User: The target is Ycf40 from Isochrysidaceae: MEENIIFVNGSPYEYIKPFSAQDLLLYLGFNTDVILVDYNGSILQKEEWPTILLQNQDRIEIITLAGGG

The starting antibody Fv is: VH: QVQLVQSGAEVKKPGSSVKVSCKASGGYSSIDGYPISWVRQAPGQGLEWMGGIVASFDITNYAQKFQGRVTITADESTSTAYMELSSLRSEDTAVYYCAREIIPVPGNVWGQGTTVTVSS VL: DIQMTQSPSSVSTSVGDRVTITCRASQDIDDRLAWYQQKPGKAPKLLIYDADSLMSGVPSRFSGSGSGTDFTLTISTLQPEDFATYYCQQEDFWRATFGGGTKVDIK

Folding the sequences together gives this model.
Amino acid sequence: MEENIIFVNGSPYEYIKPFSAQDLLLYLGFNTDVILVDYNGSILQKEEWPTILLQNQDRIEIITLAGGG
Amino acid sequence: QVQLVQSGAEVKKPGSSVKVSCKASGGYSSIDGYPISWVRQAPGQGLEWMGGIVASFDITNYAQKFQGRVTITADESTSTAYMELSSLRSEDTAVYYCAREIIPVPGNVWGQGTTVTVSS
Amino acid sequence: DIQMTQSPSSVSTSVGDRVTITCRASQDIDDRLAWYQQKPGKAPKLLIYDADSLMSGVPSRFSGSGSGTDFTLTISTLQPEDFATYYCQQEDFWRATFGGGTKVDIK
């Protein structure tokens, strides 16, 4: 674990401090009513988004229900 | 260390378009996983966010002022982002910057700037 | 879009002085605010993110504070290299508006 990196939709992102799945969605401006969040292979319930802090090497997939993600 | 290198200065006539490129190299140089913002600065004026792109999500956001005149795109295979501004006017004379963001932190890496001069 | 109102627009000051710059957001942005320093002919340099977190290599005389809508950048003991223009910016990618800037000049 040499760097602070997460994978978002397969792409590596460097981060400076821990943030939640919800923080990521708010930063990017997603419409949270039409997305699913897959955290390390498990679909998160919406209530979990603000409480799950992303860790080094975590994999998160943001899936748009209307766009076929 | 990632670097952003922008295309060279341009002199344009009113009514034309300009397309500025921003190529990432070094470090994590792929742009598809990083937000890229475009910011301009007219002579003697402040910084003005124009919009940006997150290529891996097909997300493009534009400031309301530029909606309809600006188009931001990316070519992931060359790690290059583009900003095209159409229907140029003299008040579009500015230095145009690209900046890479680290989620959730805004631009910590900036291109060198591209001067665009719009004159008849 | 979100409005970022920065004040003062300029300040004339001396080396050694304490300088305070404010930024007000038109909506609650929690702590998602950044501060930049820009010198003539150069790209902006990020100083502070998340309202109060210093970027690596930024001198400790720079500090940030605030949350919600009201934010402050403070330079505790101004140095000659600190004469520059300072900008705040809202961090969210979809509304990353800058404040109007504060020029810090030698008196």
């Amino acid at each position: 674990m040499e760097e602070n990196i997460i994978f978002v939709n397969g792409s590596p992102y460097e981060y400076i401090k821990p943030f939640s799945a919800q923080d990521l969605l708010l930063y990017l401006g997603f419409n949270t009513d039409v997305i699913l969040v897959d955290y390390n292979g498990s679909i998160l319930q919406k209530e979990e988004w603000p409480t799950i802090l992303l860790q080094n090497q975590d994999r998160i997939e943001i899936i748009t229900l209307a766009g076929g993600g | 260390q990632v670097q952003l290198v922008q295309s060279g200065a341009e002199v344009k006539k009113p009514g034309s378009s300009v397309k500025v490129s921003c190529k990432a190299s070094g470090g994590y140089s792929s742009i598809d996983g990083y937000p890229i913002s475009w910011v301009r600065q007219a002579p003697g004026q402040g910084l003005e966010w124009m919009g940006g792109i997150v290529a891996s999500f097909d997300i493009t956001n534009y400031a309301q002022k530029f909606q309809g005149r600006v188009t931001i795109t990316a070519d992931e295979s060359t790690s290059t982002a583009y900003m095209e501004l159409s229907s140029l006017r003299s008040e579009d004379t500015a230095v145009y910057y690209c900046a890479r963001e680290i989620i959730p932190v805004p631009g910590n890496v900036w291109g060198q700037g591209t001067t665009v001069t719009v004159s008849s | 879009d979100i409005q970022m109102t920065q004040s003062p627009s300029s300040v004339s000051t001396s080396v050694g002085d304490r300088v305070t710059i404010t930024c007000r957001a038109s909506q609650d942005i929690d702590d998602r605010l950044a501060w930049y320093q820009q010198k003539p002919g150069k790209a902006p340099k990020l100083l502070i993110y998340d309202a109060d977190s210093l970027m690596s290599g930024v001198p400790s005389r720079f500090s940030g504070s605030g949350s919600g809508t009201d934010f402050t950048l403070t330079i505790s003991t101004l140095q000659p290299e600190d004469f520059a223009t300072y900008y705040c910016q809202q961090e969210d990618f979809w509304r990353a508006t800058f404040g109007g800037g504060t020029k810090v000049d030698i008196k």

How does it sit?

Model: Numbering each chain sequentially, heavy-chain CDR-H3 lies against target Tyr13, Phe19 and Tyr27, while heavy-chain Phe57 covers a patch around target Val8 and Phe30. Light-chain Asp50 forms a salt bridge with target Lys17. All structures and binding effects here are computed, not measured.

User: What does heavy-chain Y28N do in the first round?

Model: The predicted effect is neutral. Tyrosine hydrogen-bonds to target Glu3 and rests against Ile5 and Glu14. The shorter asparagine reaches only target Glu14, where a new hydrogen bond may compensate. The substitution is not kept.

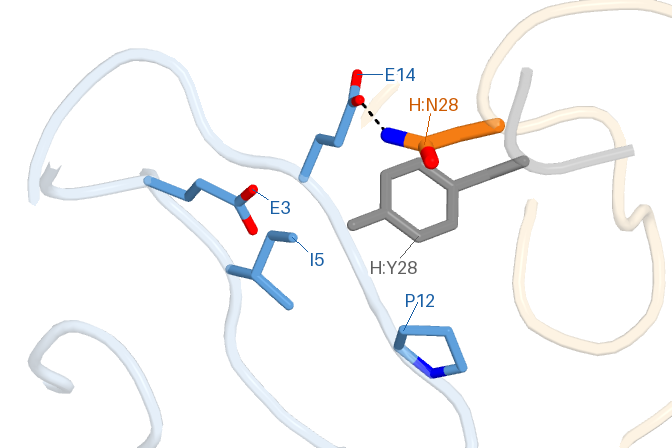
Heavy-chain Y28N, old side chain gray and new orange, with target Glu3, Ile5, Pro12 and Glu14 in blue. Only one of the repeated predictions is pictured each time, with dashes for its possible hydrogen bonds; the text goes by what most predictions agree on, which may be fewer bonds.

User: And light-chain A96Y?

Model: It ties with the start in silico and is dropped. Alanine makes no lasting contact, and tyrosine only grazes target Tyr27. Heavy-chain Ile103 gains a backbone hydrogen bond with target Ile16, while light-chain Phe93 loses one with target Tyr27.

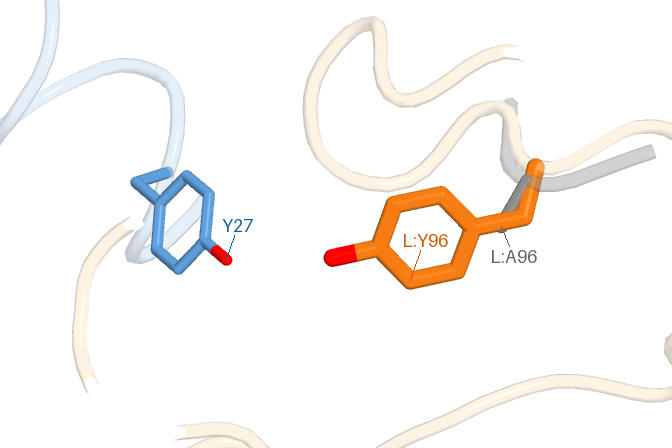
Light-chain A96Y near target Tyr27, with the old binder overlaid on the new pose.

User: What about heavy-chain Y28F?

Model: Predicted binding hardly changes, so tyrosine stays. The ring still meets target Ile5 and Glu14, suggesting that the lost hydroxyl's bond to Glu3 contributes little.

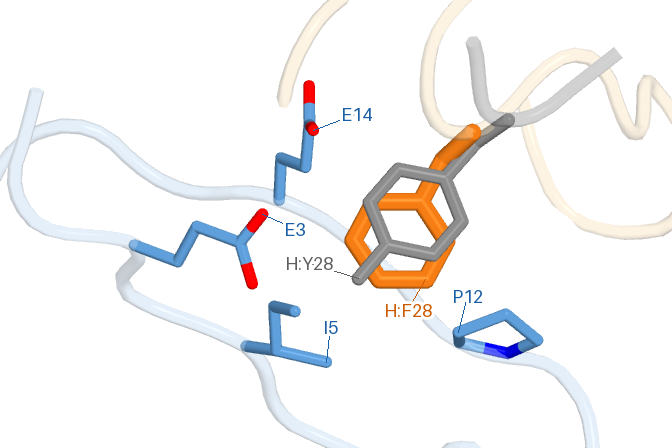
Heavy-chain Y28F beside target Glu3, Ile5 and Glu14.

User: Light-chain D31N?

Model: Its computed effect is negligible. Neither side chain holds a contact with the target, and the start remains the best design so far.

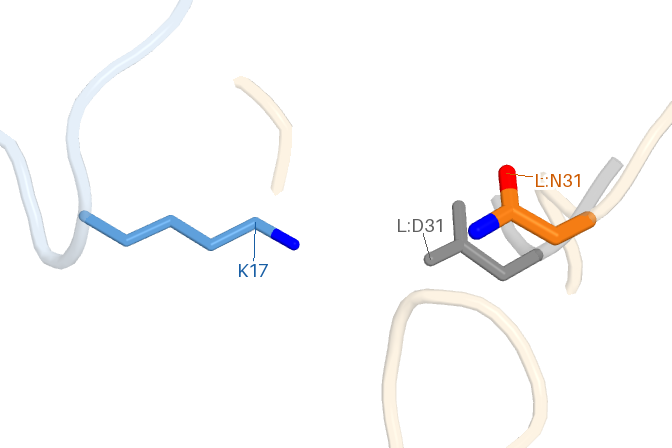
Light-chain D31N with target Lys17.

User: What happens with heavy-chain R100A, E101L and I103L together?

Model: They are predicted to stabilize the complex greatly, and all carry forward. Heavy-chain Ala100 gives up arginine's salt bridge to target Glu14, and heavy-chain Leu101 replaces a hydrogen bond to target Tyr27 with nonpolar contact. Heavy-chain Leu103 keeps target Tyr13, Phe19 and Tyr27, trades Leu24 for Tyr15, and adds a backbone hydrogen bond with Ile16. CDR-H1 also forms new hydrogen bonds along target Pro12 to Glu14.

A less charged loop plausibly suits this aromatic surface, but no single substitution can take the credit.

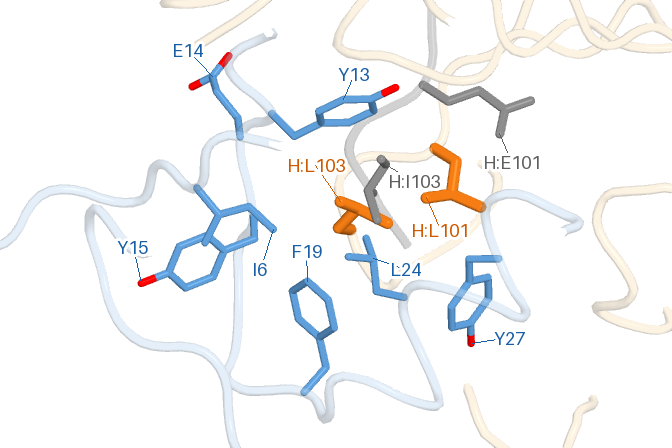
Heavy-chain I103L and E101L among target Tyr13, Tyr15, Phe19 and Tyr27.

User: And heavy-chain L101D and L103Y with light-chain R32F?

Model: This set underperforms the best design so far in silico and is discarded. Heavy-chain Asp101 swaps packing against target Tyr27 for a hydrogen bond. Heavy-chain Tyr103 bonds to the backbone of target Asp23 but leaves Tyr13 and Tyr15. Light-chain Phe32 loses arginine's hydrogen bond to target Tyr27. Poorer coverage of the aromatic patch may contribute.

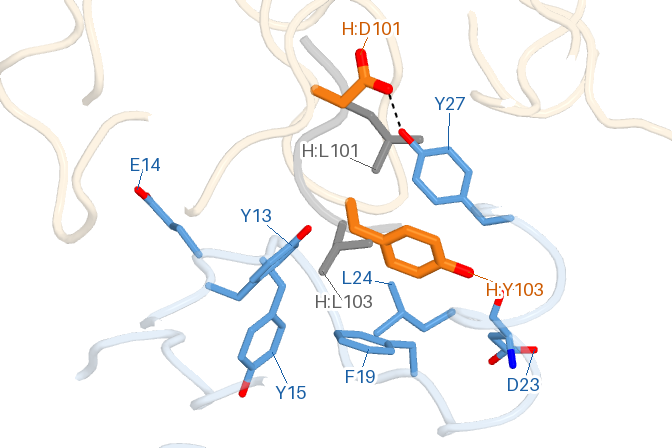
Heavy-chain L103Y and L101D with target Tyr13, Phe19, Asp23 and Tyr27.

User: How do heavy-chain I102W and light-chain M55L fare?

Model: The predicted effect is strongly negative, so neither stays. Tryptophan retains isoleucine's contacts with target Glu14 and Ile16 but loses Tyr15, as does neighboring heavy-chain Leu103. Light-chain position 55 has no stable target contact either way. The bulky ring may unsettle CDR-H3, though an indirect light-chain effect remains possible.

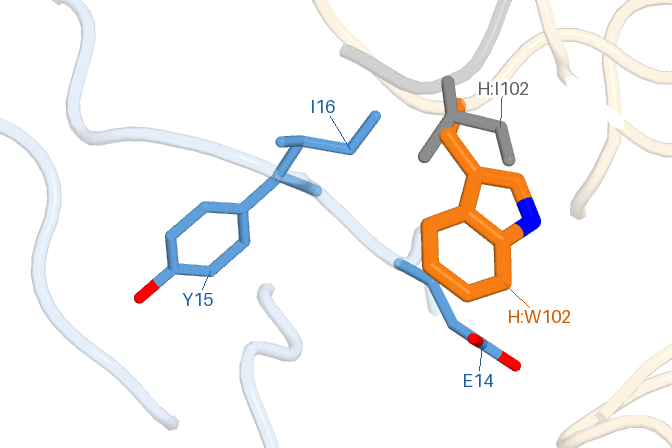
Heavy-chain I102W beside target Glu14, Tyr15 and Ile16.

User: What does heavy-chain S56Q do?

Model: It outperforms in silico and becomes the best design so far. Serine hydrogen-bonds only to target Tyr13. Glutamine keeps that bond, leans on the ring, and also bonds to target Ser11 and the Val8 backbone. Its length probably brings the amide to partners that serine cannot reach.

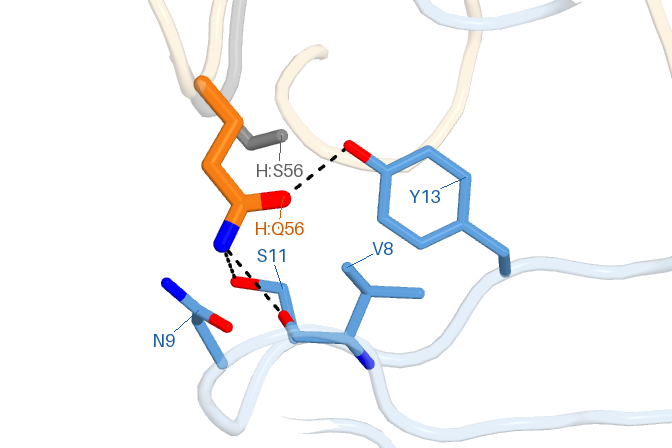
Heavy-chain S56Q with target Val8, Asn9, Ser11 and Tyr13.

User: And heavy-chain S29T?

Model: This round is a computed draw, and serine stays. Threonine still touches target Pro12 but loses the hydrogen bond to its backbone, apparently at little cost.

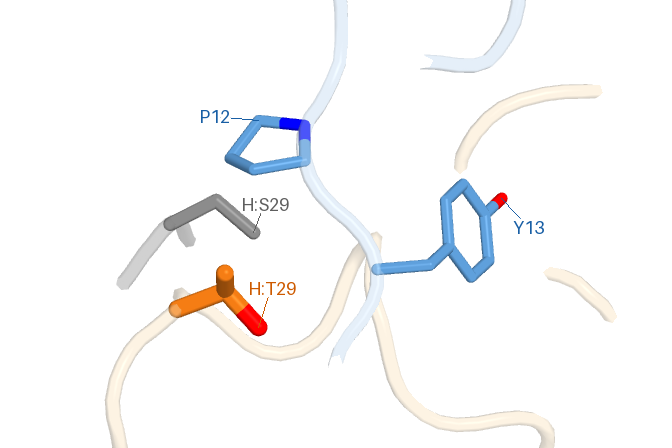
Heavy-chain S29T near target Pro12 and Tyr13.

User: What if heavy-chain S29T comes with heavy-chain F57M?

Model: The pair is predicted to destabilize the complex severely and is dropped. Threonine again loses its bond to target Pro12. Methionine keeps phenylalanine's contacts with target Val8 and Phe30 but exchanges Asn9 for Tyr13. Since S29T alone is neutral, F57M is the likely cause, perhaps because a rigid ring fills this patch better than a flexible chain.

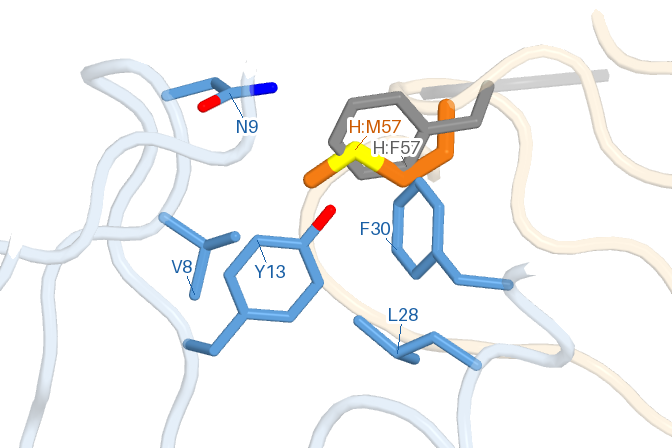
Heavy-chain F57M among target Val8, Asn9, Tyr13 and Phe30.

User: Heavy-chain P35W and V54A?

Model: In silico they underperform by a wide margin, and neither is kept. Proline touches target Tyr13, whereas tryptophan also reaches Leu24 and Leu28. Alanine only brushes target Leu28, where valine sits against it. The added contacts do not explain the result, though replacing proline with a large ring might strain the loop.

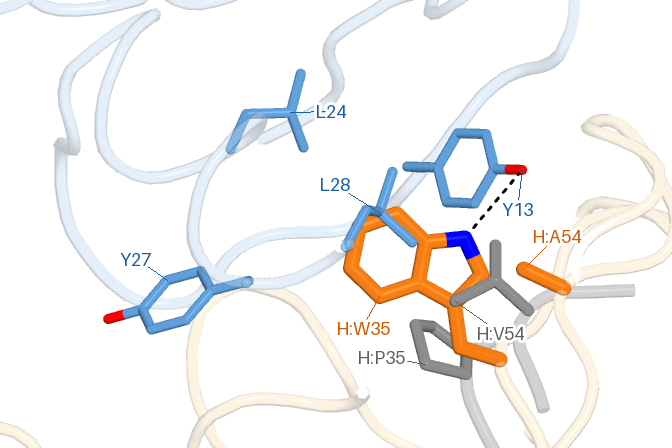
Heavy-chain P35W and V54A with target Tyr13, Leu24 and Leu28.

User: How about heavy-chain V54S with light-chain D50E?

Model: The predicted effect is about nil, so the design stays unchanged. Serine retains valine's contact with target Leu28 and adds a hydrogen bond to its backbone. Glutamate preserves the salt bridge to target Lys17 without aspartate's packing. Both positions seem to allow some variation.

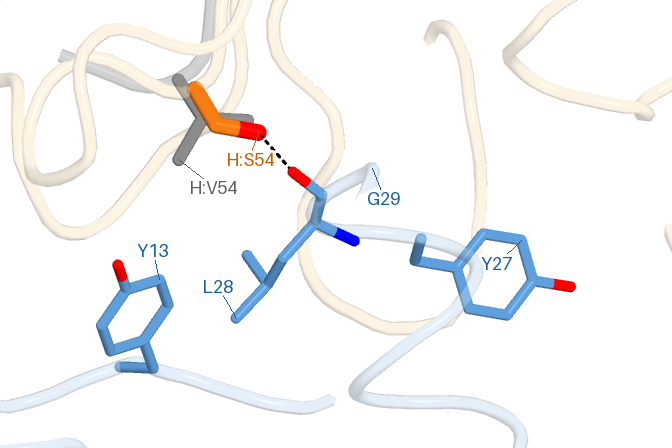
Heavy-chain V54S near target Tyr27, Leu28 and Gly29.

User: And heavy-chain Q56M?

Model: A large destabilization is predicted, so glutamine remains. Methionine lies against target Val8, Asn9, Ser11 and Tyr13 but makes none of glutamine's hydrogen bonds. The side chains are similar in size, which suggests that this site rewards polar bonding over mere filling.

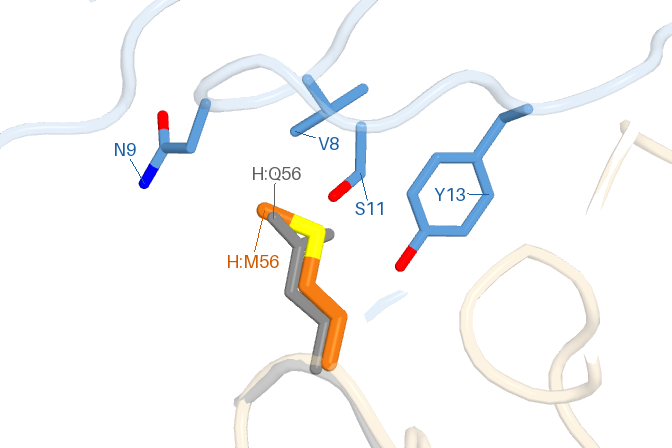
Heavy-chain Q56M with target Val8, Asn9, Ser11 and Tyr13.

User: What do heavy-chain G33Y and light-chain Y49Q do?

Model: Their predicted effect is negative, and both are set aside. Glycine skims target Pro12 to Glu14, while the new tyrosine presses on Ser11 and Pro12. Light-chain position 49 shifts from target Ile16 to Lys17. Crowding in CDR-H1 or lost hydrophobic contact could be responsible.

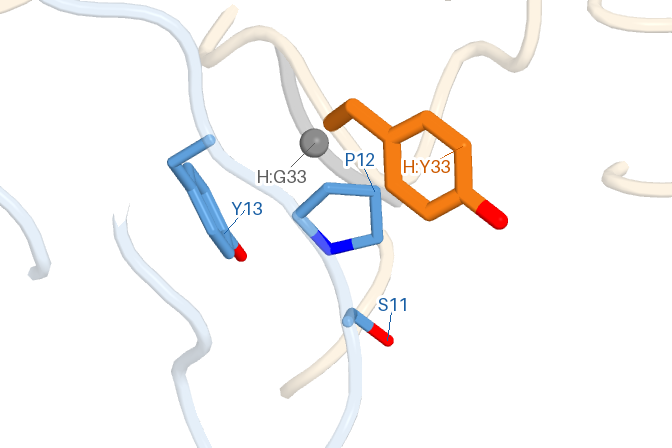
Heavy-chain G33Y beside target Ser11, Pro12 and Tyr13.

User: And light-chain E91F and W94N?

Model: Together they are predicted to stabilize the complex, and both are kept. Glutamate has no lasting target contact, whereas phenylalanine settles against target Tyr27. Asparagine makes only glancing contact, giving up tryptophan's hydrogen bonds to the backbone of target Leu26 and Tyr27 and its packing against Leu28 and Gly29. The new aromatic contact may outweigh those losses, but neither substitution is tested alone.

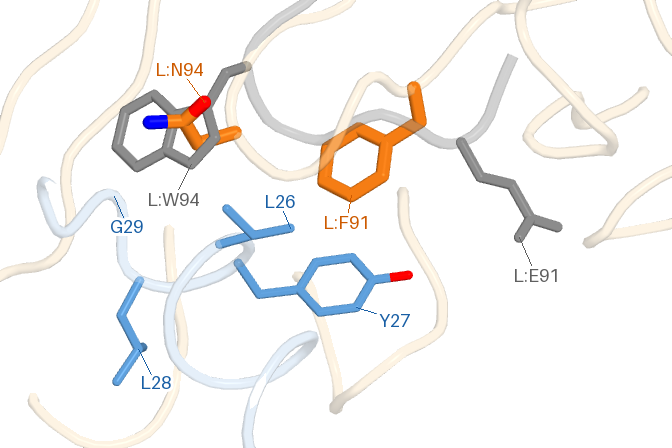
Light-chain W94N and E91F with target Leu26, Tyr27, Leu28 and Gly29.

User: Which design is best overall?

Model: It carries heavy-chain S56Q, R100A, E101L and I103L with light-chain E91F and W94N. It far outperforms the start in silico, and its interface is modelled with confidence.

Its sequence is: VH: QVQLVQSGAEVKKPGSSVKVSCKASGGYSSIDGYPISWVRQAPGQGLEWMGGIVAQFDITNYAQKFQGRVTITADESTSTAYMELSSLRSEDTAVYYCAALILPVPGNVWGQGTTVTVSS VL: DIQMTQSPSSVSTSVGDRVTITCRASQDIDDRLAWYQQKPGKAPKLLIYDADSLMSGVPSRFSGSGSGTDFTLTISTLQPEDFATYYCQQFDFNRATFGGGTKVDIK

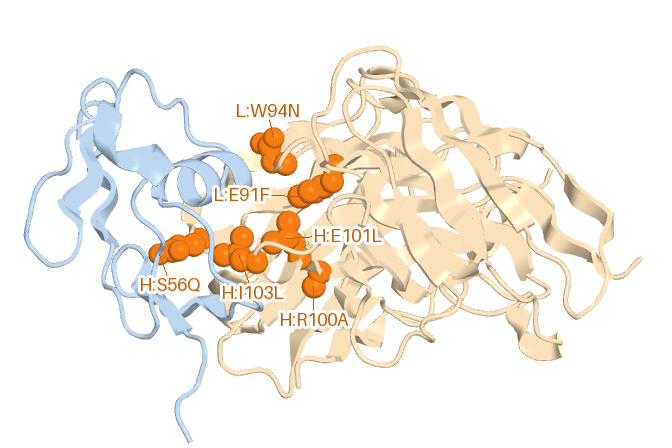
The final complex, target pale blue and binder pale orange, with side chains that differ from the start as orange spheres.

User: So what does this target want from a binder?

Model: The predictions favor nonpolar side chains around target Tyr27 and its aromatic neighbors: heavy-chain Leu101, Ile102 and Leu103, with light-chain Phe91, although that evidence comes from combined substitutions. They also favor a long hydrogen-bonding side chain, glutamine, at heavy-chain 56, and probably an aromatic ring at heavy-chain 57 against target Val8 and Phe30. Either acidic residue at light-chain 50 can pair with target Lys17, and heavy-chain 28 and 29 tolerate the changes tried.

They argue against methionine at heavy-chain 56 or 57 and, less certainly, against large rings at heavy-chain 33, 35, 102 and 103, even where those rings add contacts.